# Antibody Fv replacements against 6-carboxy-5,6,7,8-tetrahydropterin synthase

The target was 6-carboxy-5,6,7,8-tetrahydropterin synthase from a candidate division WOR-3 bacterium.

Target sequence: MGFYYIIIRSYFSAAHRLTDFLGDEEIHGHNYLVEVFIKEEDIEKKGYQFDFREVEKYLKSILPEHKFLNEIFDFLPTCENVAKYLFYKIKEKYPIKKIRLWENEKYACEYEENSS

Starting Fv, numbered sequentially along each of its heavy (H:) and light (L:) chains: VH: DVQLQESGPSLVKPSQTLSLTCSVTGDFIPFAELSWIRKFPGNRLEYMGFVSHSGRTLYNPSLKSRISITRDTSKNQYYLDLNSVTTEDTATYYCANYNFRYWGQGTLVTVSA VL: DIVLTQSPATLSVTPGNSVSLSCRASQSIGKFLHWYQQKSHESPRLLIKYANTLESGIPSRFSGSGSGTDFTLSINSVETEDFGMYFCQQDKSPPPTFGGGTKLEIK

Computed backbone of the complex, before any changes:
């Protein structure tokens, strides 16, 4: 027997500045798309485990909409670091399997833990 | 909750290499970049350099020929090596995160014959 | 390197009075200016980030203002725990640099 993943997509717009090796990089923004993959293990009694709308509402409540990411985070806000941060934030409430974070229509990163 | 702690010798002789370790502990938020800063007698602070999560480094040009910053991700440890020290390198050495919000307690290193 | 000049070097104040500390940059750094407090035998403590954003957990009597080249840290109604060194720091251009500091001491 298998198990299911539900997938929730949500957008946020934010700005950041990546000054690591380029020096004078300017502030720029992205329309991020986040995709969240949540494992459902116990659907036999009700046919589902998590309500899509409730998951989406929570996701929107934690996304850094209209923020300058450097100001709100204690790490350099690369796609990878932001994705990892959001993963663990969501994990506080849901059994997230992985996250995919798109900076635009072309480029994304994924983060997932090793199963243990 | 993130904690940083410097360790290493408190006394180093001129011309030797100063070697320090920064140990990082805390909650899950990735600690992707780590910086070294030193404070001289007289309260002057100097940024020394950092290392990124990918192992890339950026060094203060004033130290570039003498400094090496490395990391061991399996131990959550970061290392500072400063070669060919003189008495002018006597300072309190700190490690800090990307935005200098979290600092270690600092370790005084005296360079004396 | 961007030079940050802090003034005055020492500022004596009676608890309860308000003070302002100055930081001047050698070239425009926008709002990429941060303020730290350091007491004797302690690590620096971030107070203000990006010129005017108060760090979480810092008392509201601290505030920052300015942009470009001229920046001010203000402390309304100084308390005895506020005495110590204050540093500004820029991260507009590498390397990050610090001001020479202002010592806040009891009058």
């Amino acid at each position: 027997m298998g198990f299911y993943y539900i997938i929730i997509r949500s957008y946020f717009s934010a700005a950041h500045r990546l000054t690591d090796f380029l020096g004078d990089e300017e502030i720029h923004g992205h329309n991020y798309l986040v995709e969240v993959f949540i494992k459902e293990e116990d659907i036999e009694k009700k046919g589902y485990q998590f309500d899509f709308r409730e998951v989406e509402k929570y996701l929107k409540s934690i996304l850094p909409e209209h923020k300058f990411l450097n100001e709100i985070f204690d790490f350099l806000p690369t796609c990878e670091n932001v994705a990892k941060y959001l993963f663990y934030k969501i994990k506080e409430k849901y059994p997230i399997k992985k996250i995919r974070l798109w900076e635009n229509e072309k480029y994304a990163c994924e983060y997932e833990e090793n199963s243990s | 909750d993130v904690q940083l702690q410097e360790s290493g010798p408190s006394l180093v002789k001129p011309s030797q290499t100063l070697s320090l370790t920064c140990s990082v502990t805390g909650d899950f938020i990735p600690f992707a970049e780590l910086s070294w800063i030193r404070k001289f007698p007289g309260n002057r602070l100097e940024y020394m350099g950092f290392v990124s999560h990918s192992g890339r480094t950026l060094y203060n040009p004033s130290l570039k020929s003498r400094i090496s910053i490395t990391r061991d991700t399996s131990k959550n440890q970061y290392y500072l090596d400063l070669n060919s020290v003189t008495t002018e390198d006597t300072a309190t050495y700190y490690c800090a995160n990307y935005n200098f919000r979290y600092w270690g307690q600092g370790t005084l290193v005296t360079v004396s014959a | 390197d961007i030079v940050l000049t802090q003034s005055p070097a020492t500022l004596s104040v009676t608890p309860g009075n308000s003070v302002s500390l100055s930081c001047r940059a050698s070239q425009s750094i926008g709002k990429f200016l941060h303020w730290y407090q350091q007491k004797s035998h302690e690590s620096p403590r971030l107070l203000i980030k990006y010129a005017n954003t108060l760090e979480s957990g810092i008392p509201s009597r601290f505030s920052g203002s300015g942009s470009g080249t001229d920046f001010t840290l203000s402390i309304n109604s100084v308390e005895t725990e506020d005495f110590g060194m204050y540093f500004c720091q820029q991260d507009k251009s590498p390397p990050p640099t610090f001001g020479g500091g202002t010592k806040l001491e009891i009058k």

All structures and effects described here came from computation, and none was measured experimentally.

## Trial 1

Together, H:F50Y, L:F32S and L:Y50G were predicted to be strongly deleterious to the starting design. Originally, H:F50 lay against target D20 and F21, L:F32 against target R17 and I27, and L:Y50 against target F68, N70 and E71. The variant could not be placed reliably, possibly because it lacked both light-chain rings.

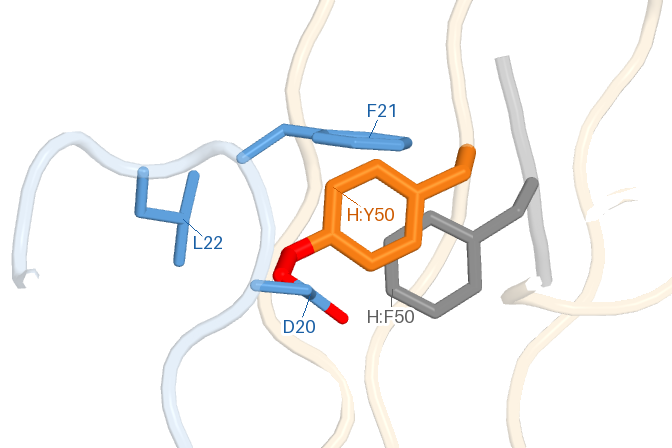
H:F50Y beside target D20, F21 and L22, with the old side chain gray, the new one orange and target residues blue. Only one of the repeated predictions is pictured each time, with dashes for its possible hydrogen bonds; the text counts only contacts that most of the models share.

## Trial 2

The pair H:R56K and H:Y98F was far inferior to the start by the score. H:R56 had no stable contact, whereas H:Y98 hydrogen-bonded to target N70 and covered F75 and L76. Losing the tyrosine hydroxyl may have mattered, but no dependable model of the complex emerged.

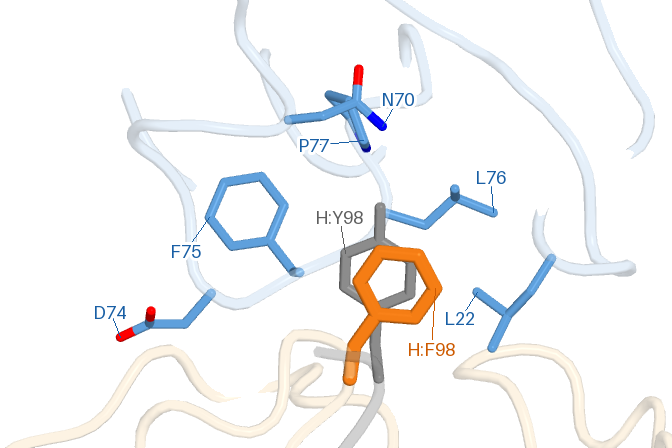
H:Y98F with target N70, F75 and L76.

## Trial 3

Combining H:F50N, H:R56V and L:Y50V was predicted to be strongly deleterious. Smaller side chains replaced the rings that had met target F21 and F68, and the binding mode became uncertain. These surfaces probably needed broader cover than asparagine or valine could give.

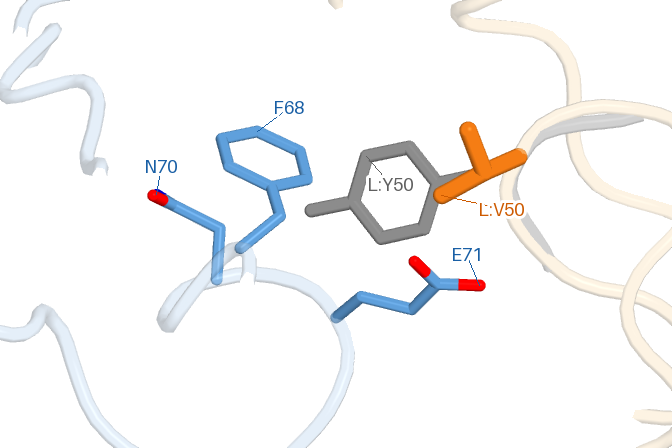
L:Y50V, overlaid on the earlier pose, near target F68, N70 and E71.

## Trial 4

With H:R101L and L:T53E, the design was inferior by the score. H:R101 had formed a salt bridge with target D74, and L:T53 a hydrogen bond with target E71. The new geometry was unresolved, but removing a positive charge and adding a negative one likely suited this acidic stretch poorly.

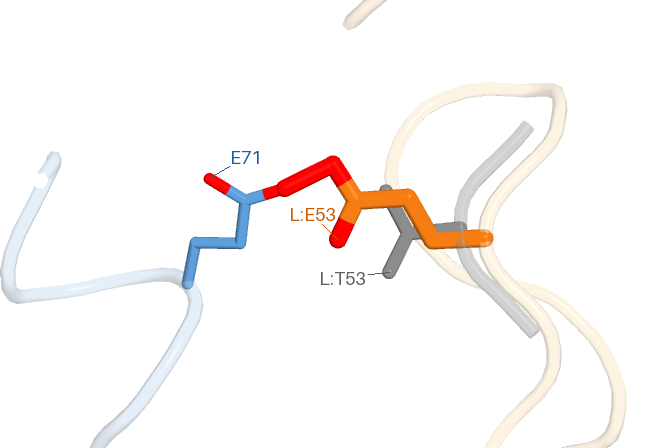
L:T53E beside target E71.

## Trial 5

The replacements H:Y98F, H:Y102F and L:Y50W were predicted to be deleterious. The heavy-chain tyrosines had hydrogen-bonded to target N70 and D74, respectively, while L:Y50 rested on target F68, N70 and E71. Keeping all three aromatic did not preserve a reliable pose, suggesting that hydroxyl groups or ring shape mattered.

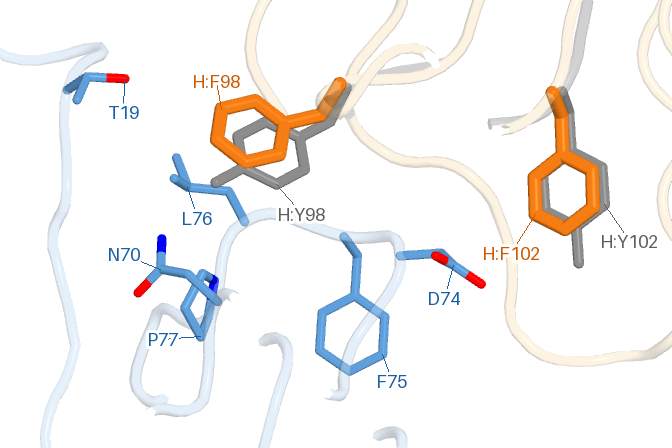
H:Y98F and H:Y102F around target N70, D74, F75 and L76.

## Trial 6

L:T53K with L:D91S was predicted to be beneficial, and this variant displaced the start as the current lead. L:K53 lost threonine's hydrogen bond to target E71 but still lay against it, and L:S91 kept the backbone hydrogen bond to target R17. Lysine may have complemented the acidic surface, although no salt bridge appeared and neither replacement was tested alone.

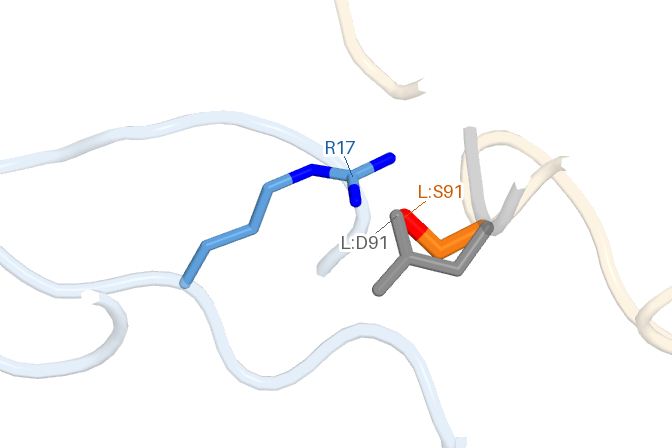
L:D91S beside target R17.

## Trial 7

Adding H:A32R and H:E33Q gave a design inferior to the current lead by the score. Position H:32 only grazed target N81 before and after. H:E33 had hydrogen-bonded to target N81 and the L76 backbone, and glutamine kept neither bond. The Fv shifted, also breaking the bonds from H:N97 and L:K49 to the target backbone, so the glutamate may have been an anchor.

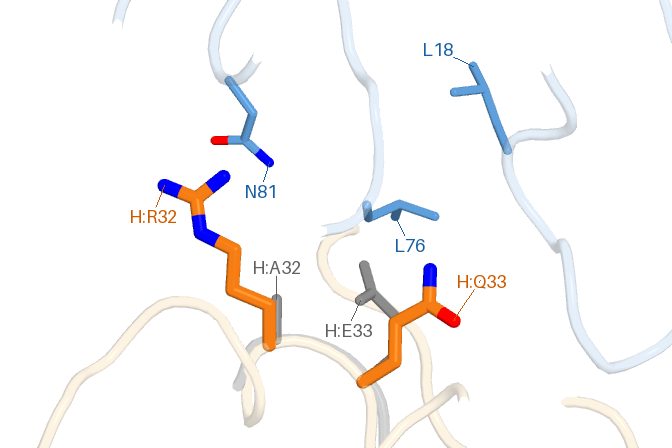
H:E33Q and H:A32R near target L18, L76 and N81, with the old binder overlaid on the new pose.

## Trial 8

The set H:A32M, H:H53D and L:K92Y was superior by the score and became the current lead. Both heavy-chain positions had scarcely reached the target. Now H:M32 nestled among target F75, N81, K84 and Y85, and H:D53 formed a salt bridge with target K84.

L:Y92 kept the backbone bond to target R17 and lay against that residue, giving up lysine's salt bridge with target E26. Relief of repulsion near the arginine, added packing and the new charge pair could each have contributed.

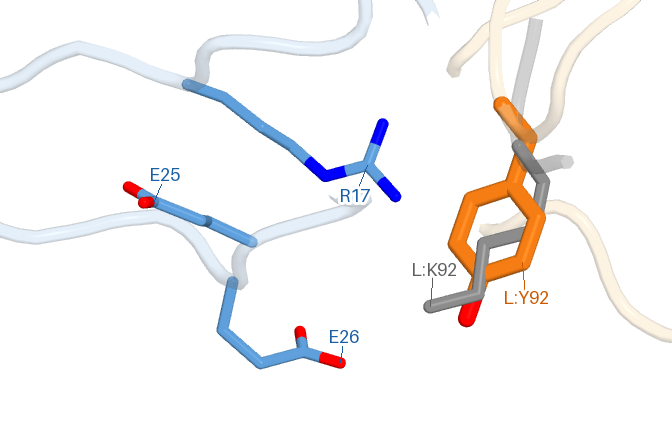
L:K92Y with target R17, E25 and E26.

## Trial 9

H:F31L and H:F100L were predicted to be neutral together and were not kept. Unlike the phenylalanine, H:L31 reached target F75, N81, K84 and Y85, while H:M32 lost target F75 and N81. One hydrophobic side chain apparently took over from another. Position H:100 made no lasting contact in either form.

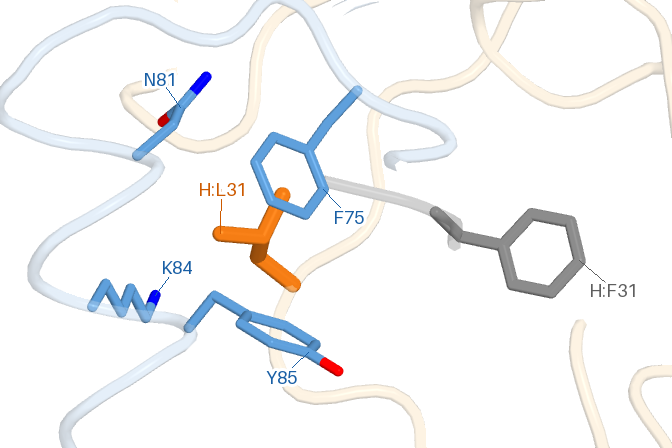
H:F31L near target F75, N81, K84 and Y85, with the old binder overlaid on the new pose.

## Trial 10

A variant carrying H:Y59W, H:R101W and L:Y92L was inferior by the score. H:W101 spread over target E71 to D74 but gave up the salt bridge with D74. L:L92 kept only the backbone bond to target R17, position H:59 stayed out of steady contact, and H:M32 lost some packing. The added nonpolar surface seemingly could not offset these losses.

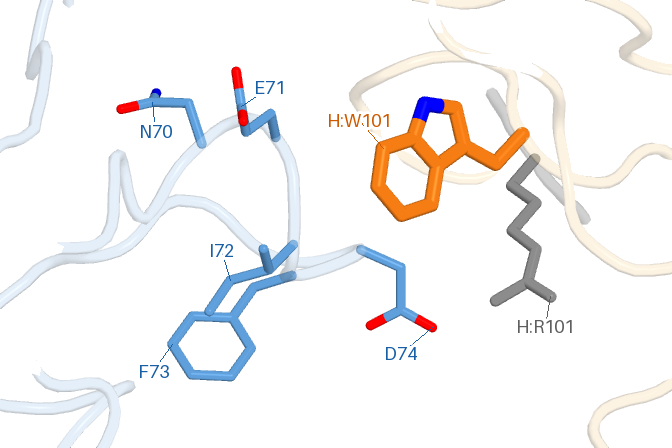
H:R101W alongside target N70 to D74.

## Trial 11

Introducing H:N97Q, H:Y98E and L:Y50I was predicted to be strongly deleterious. H:N97 had bonded to the target D74 backbone, H:Y98 had covered target F75 and L76, and L:Y50 had met target F68, N70 and E71. No trustworthy pose remained. A carboxylate plausibly fitted badly beside hydrophobic residues and an aspartate.

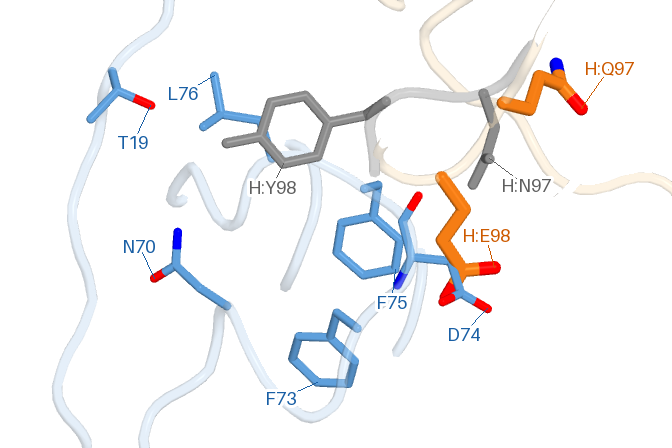
H:Y98E and H:N97Q, overlaid on the earlier pose, near target D74, F75 and L76.

## Trial 12

Together, H:F31L, L:K31R and L:P94S were predicted to be beneficial, and all entered the current lead. H:L31 again took over from H:M32 at target F75 and N81. H:P30 gained a backbone hydrogen bond to target K84 and contact with Y88, and H:D53 added packing against target K84.

L:S94 touched target F21 as proline had, and position L:31 still had no stable partner. Because H:F31L was also part of a neutral pair, the gain could not be assigned to it alone.

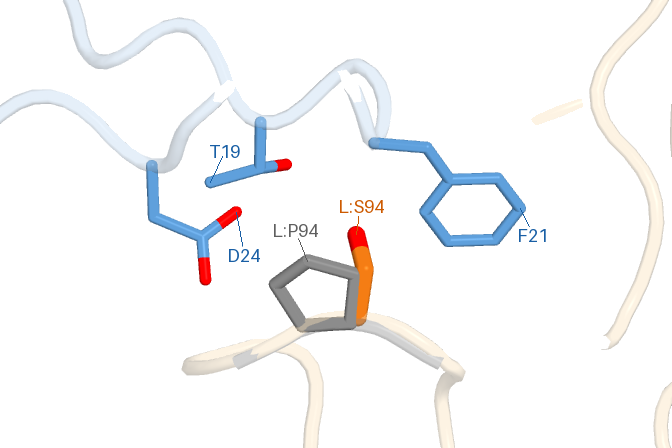
L:P94S with target T19, F21 and D24.

## Trial 13

By the score, H:R56P, L:F32V and L:P95V made a far inferior design. L:V32 lost the ring's contacts with target R17, I27 and F68, probably for lack of reach. L:V95 no longer met target F21, and H:P56 touched that residue instead of target L22. The hydrogen bond from L:S93 to target D24 also disappeared.

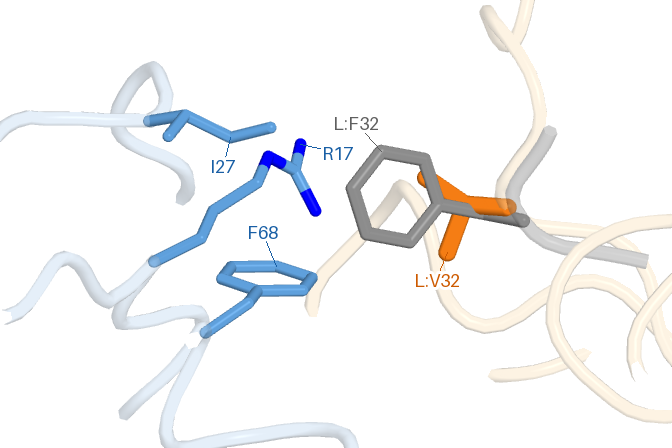
L:F32V with target R17, I27 and F68.

## Trial 14

The combination H:L58Y, L:S91Y and L:Y92R was predicted to be strongly deleterious. H:L58 had rested on target D20 and F21, L:S91 had brushed target R17 and T19, and L:Y92 had lain against target R17. Crowding by the tyrosines and repulsion between arginines were possible causes, though the variant's placement was uncertain.

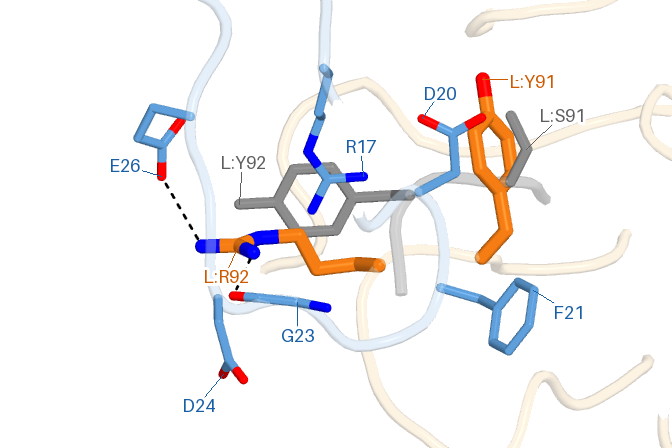
L:Y92R and L:S91Y near target R17, D20, F21 and E26.

## Trial 15

H:E33F paired with L:F32R was far inferior by the score. Phenylalanine could not supply the hydrogen bonds from H:E33 to target L76 and N81, and arginine put a positive charge where a ring had met target R17, I27 and F68. Either might explain why no convincing pose was found.

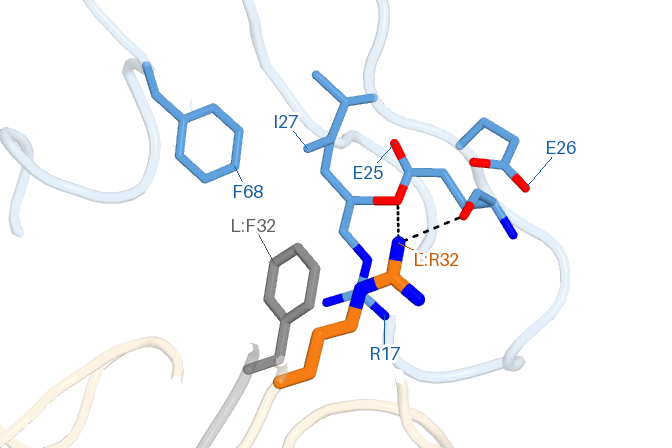
L:F32R near target R17, I27 and F68.

## Trial 16

H:L58F, H:Y98H and H:N99Y were jointly predicted to be deleterious. H:F58 kept target F21 but lost D20, while H:H98 retained target F75 and L76 and gained a hydrogen bond to D20. H:Y99 packed more widely but gave up asparagine's hydrogen bond to target D74. As in trial 10, extra bulk seemed a poor substitute for a polar partner to this aspartate.

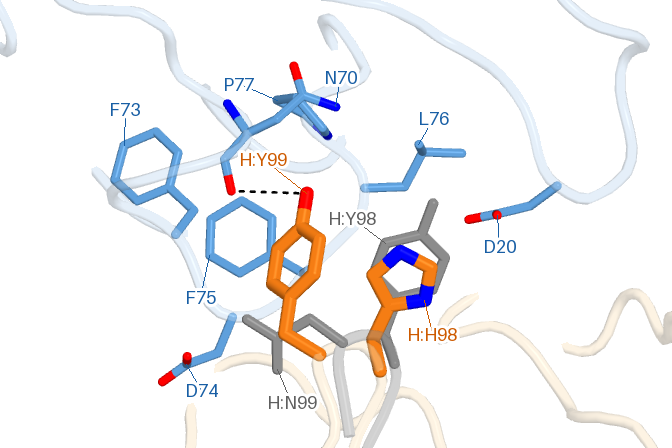
H:Y98H and H:N99Y among target D20, D74, F75 and L76.

## Trial 17

With H:E33D, H:D53N and H:F100L, the design was inferior by the score. H:D33 lost the hydrogen bonds to target L76 and N81, suggesting that the same charge on a shorter side chain was insufficient. H:N53 traded the salt bridge with target K84 for a hydrogen bond to target N81. Position H:100 still made no steady contact.

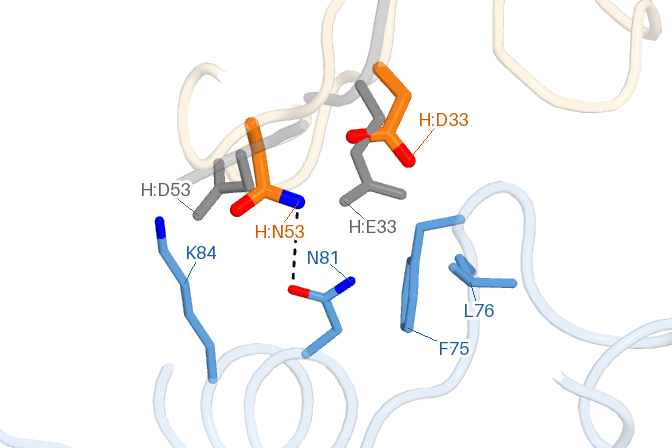
H:E33D and H:D53N with target F75, L76, N81 and K84.

## Final design and target preferences

The best design came from trial 12 and was far superior to the start by the score, with a moderately confident predicted interface. It carried H:F31L, H:A32M, H:H53D, L:K31R, L:T53K, L:D91S, L:K92Y and L:P94S.

Final sequence: VH: DVQLQESGPSLVKPSQTLSLTCSVTGDFIPLMELSWIRKFPGNRLEYMGFVSDSGRTLYNPSLKSRISITRDTSKNQYYLDLNSVTTEDTATYYCANYNFRYWGQGTLVTVSA VL: DIVLTQSPATLSVTPGNSVSLSCRASQSIGRFLHWYQQKSHESPRLLIKYANKLESGIPSRFSGSGSGTDFTLSINSVETEDFGMYFCQQSYSSPPTFGGGTKLEIK

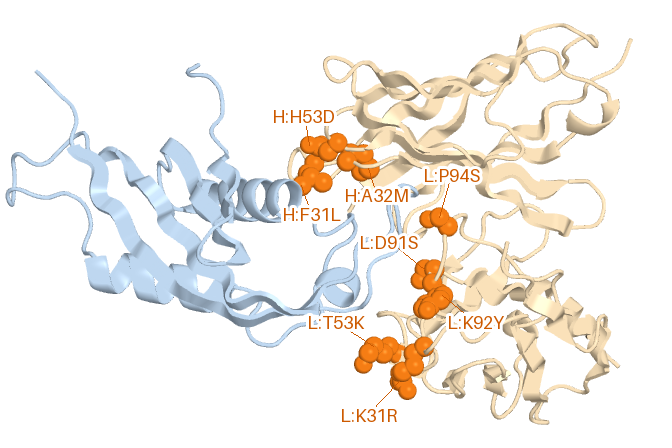
The final complex, with the target pale blue, the binder pale orange and side chains that differ from the start as orange spheres.

Since replacements always came in groups, preferences at single positions remained inferences. In the heavy chain, the predictions favored an aliphatic side chain at H:31 or H:32 against target F75 and Y85, glutamate at H:33 for target L76 and N81, and aspartate at H:53 opposite target K84. They also favored H:Y98 over target F75 and L76, with H:N97, H:N99 and H:R101 as polar partners for target D74.

In the light chain, they favored the rings of L:F32, L:Y50 and L:Y92 across target R17, I27 and F68, and lysine at L:53 beside target E71. They disfavored shrinking those rings, shortening or neutralizing H:E33, trading the polar bonds to target D74 for bulk, and placing like charges near target R17 or E71.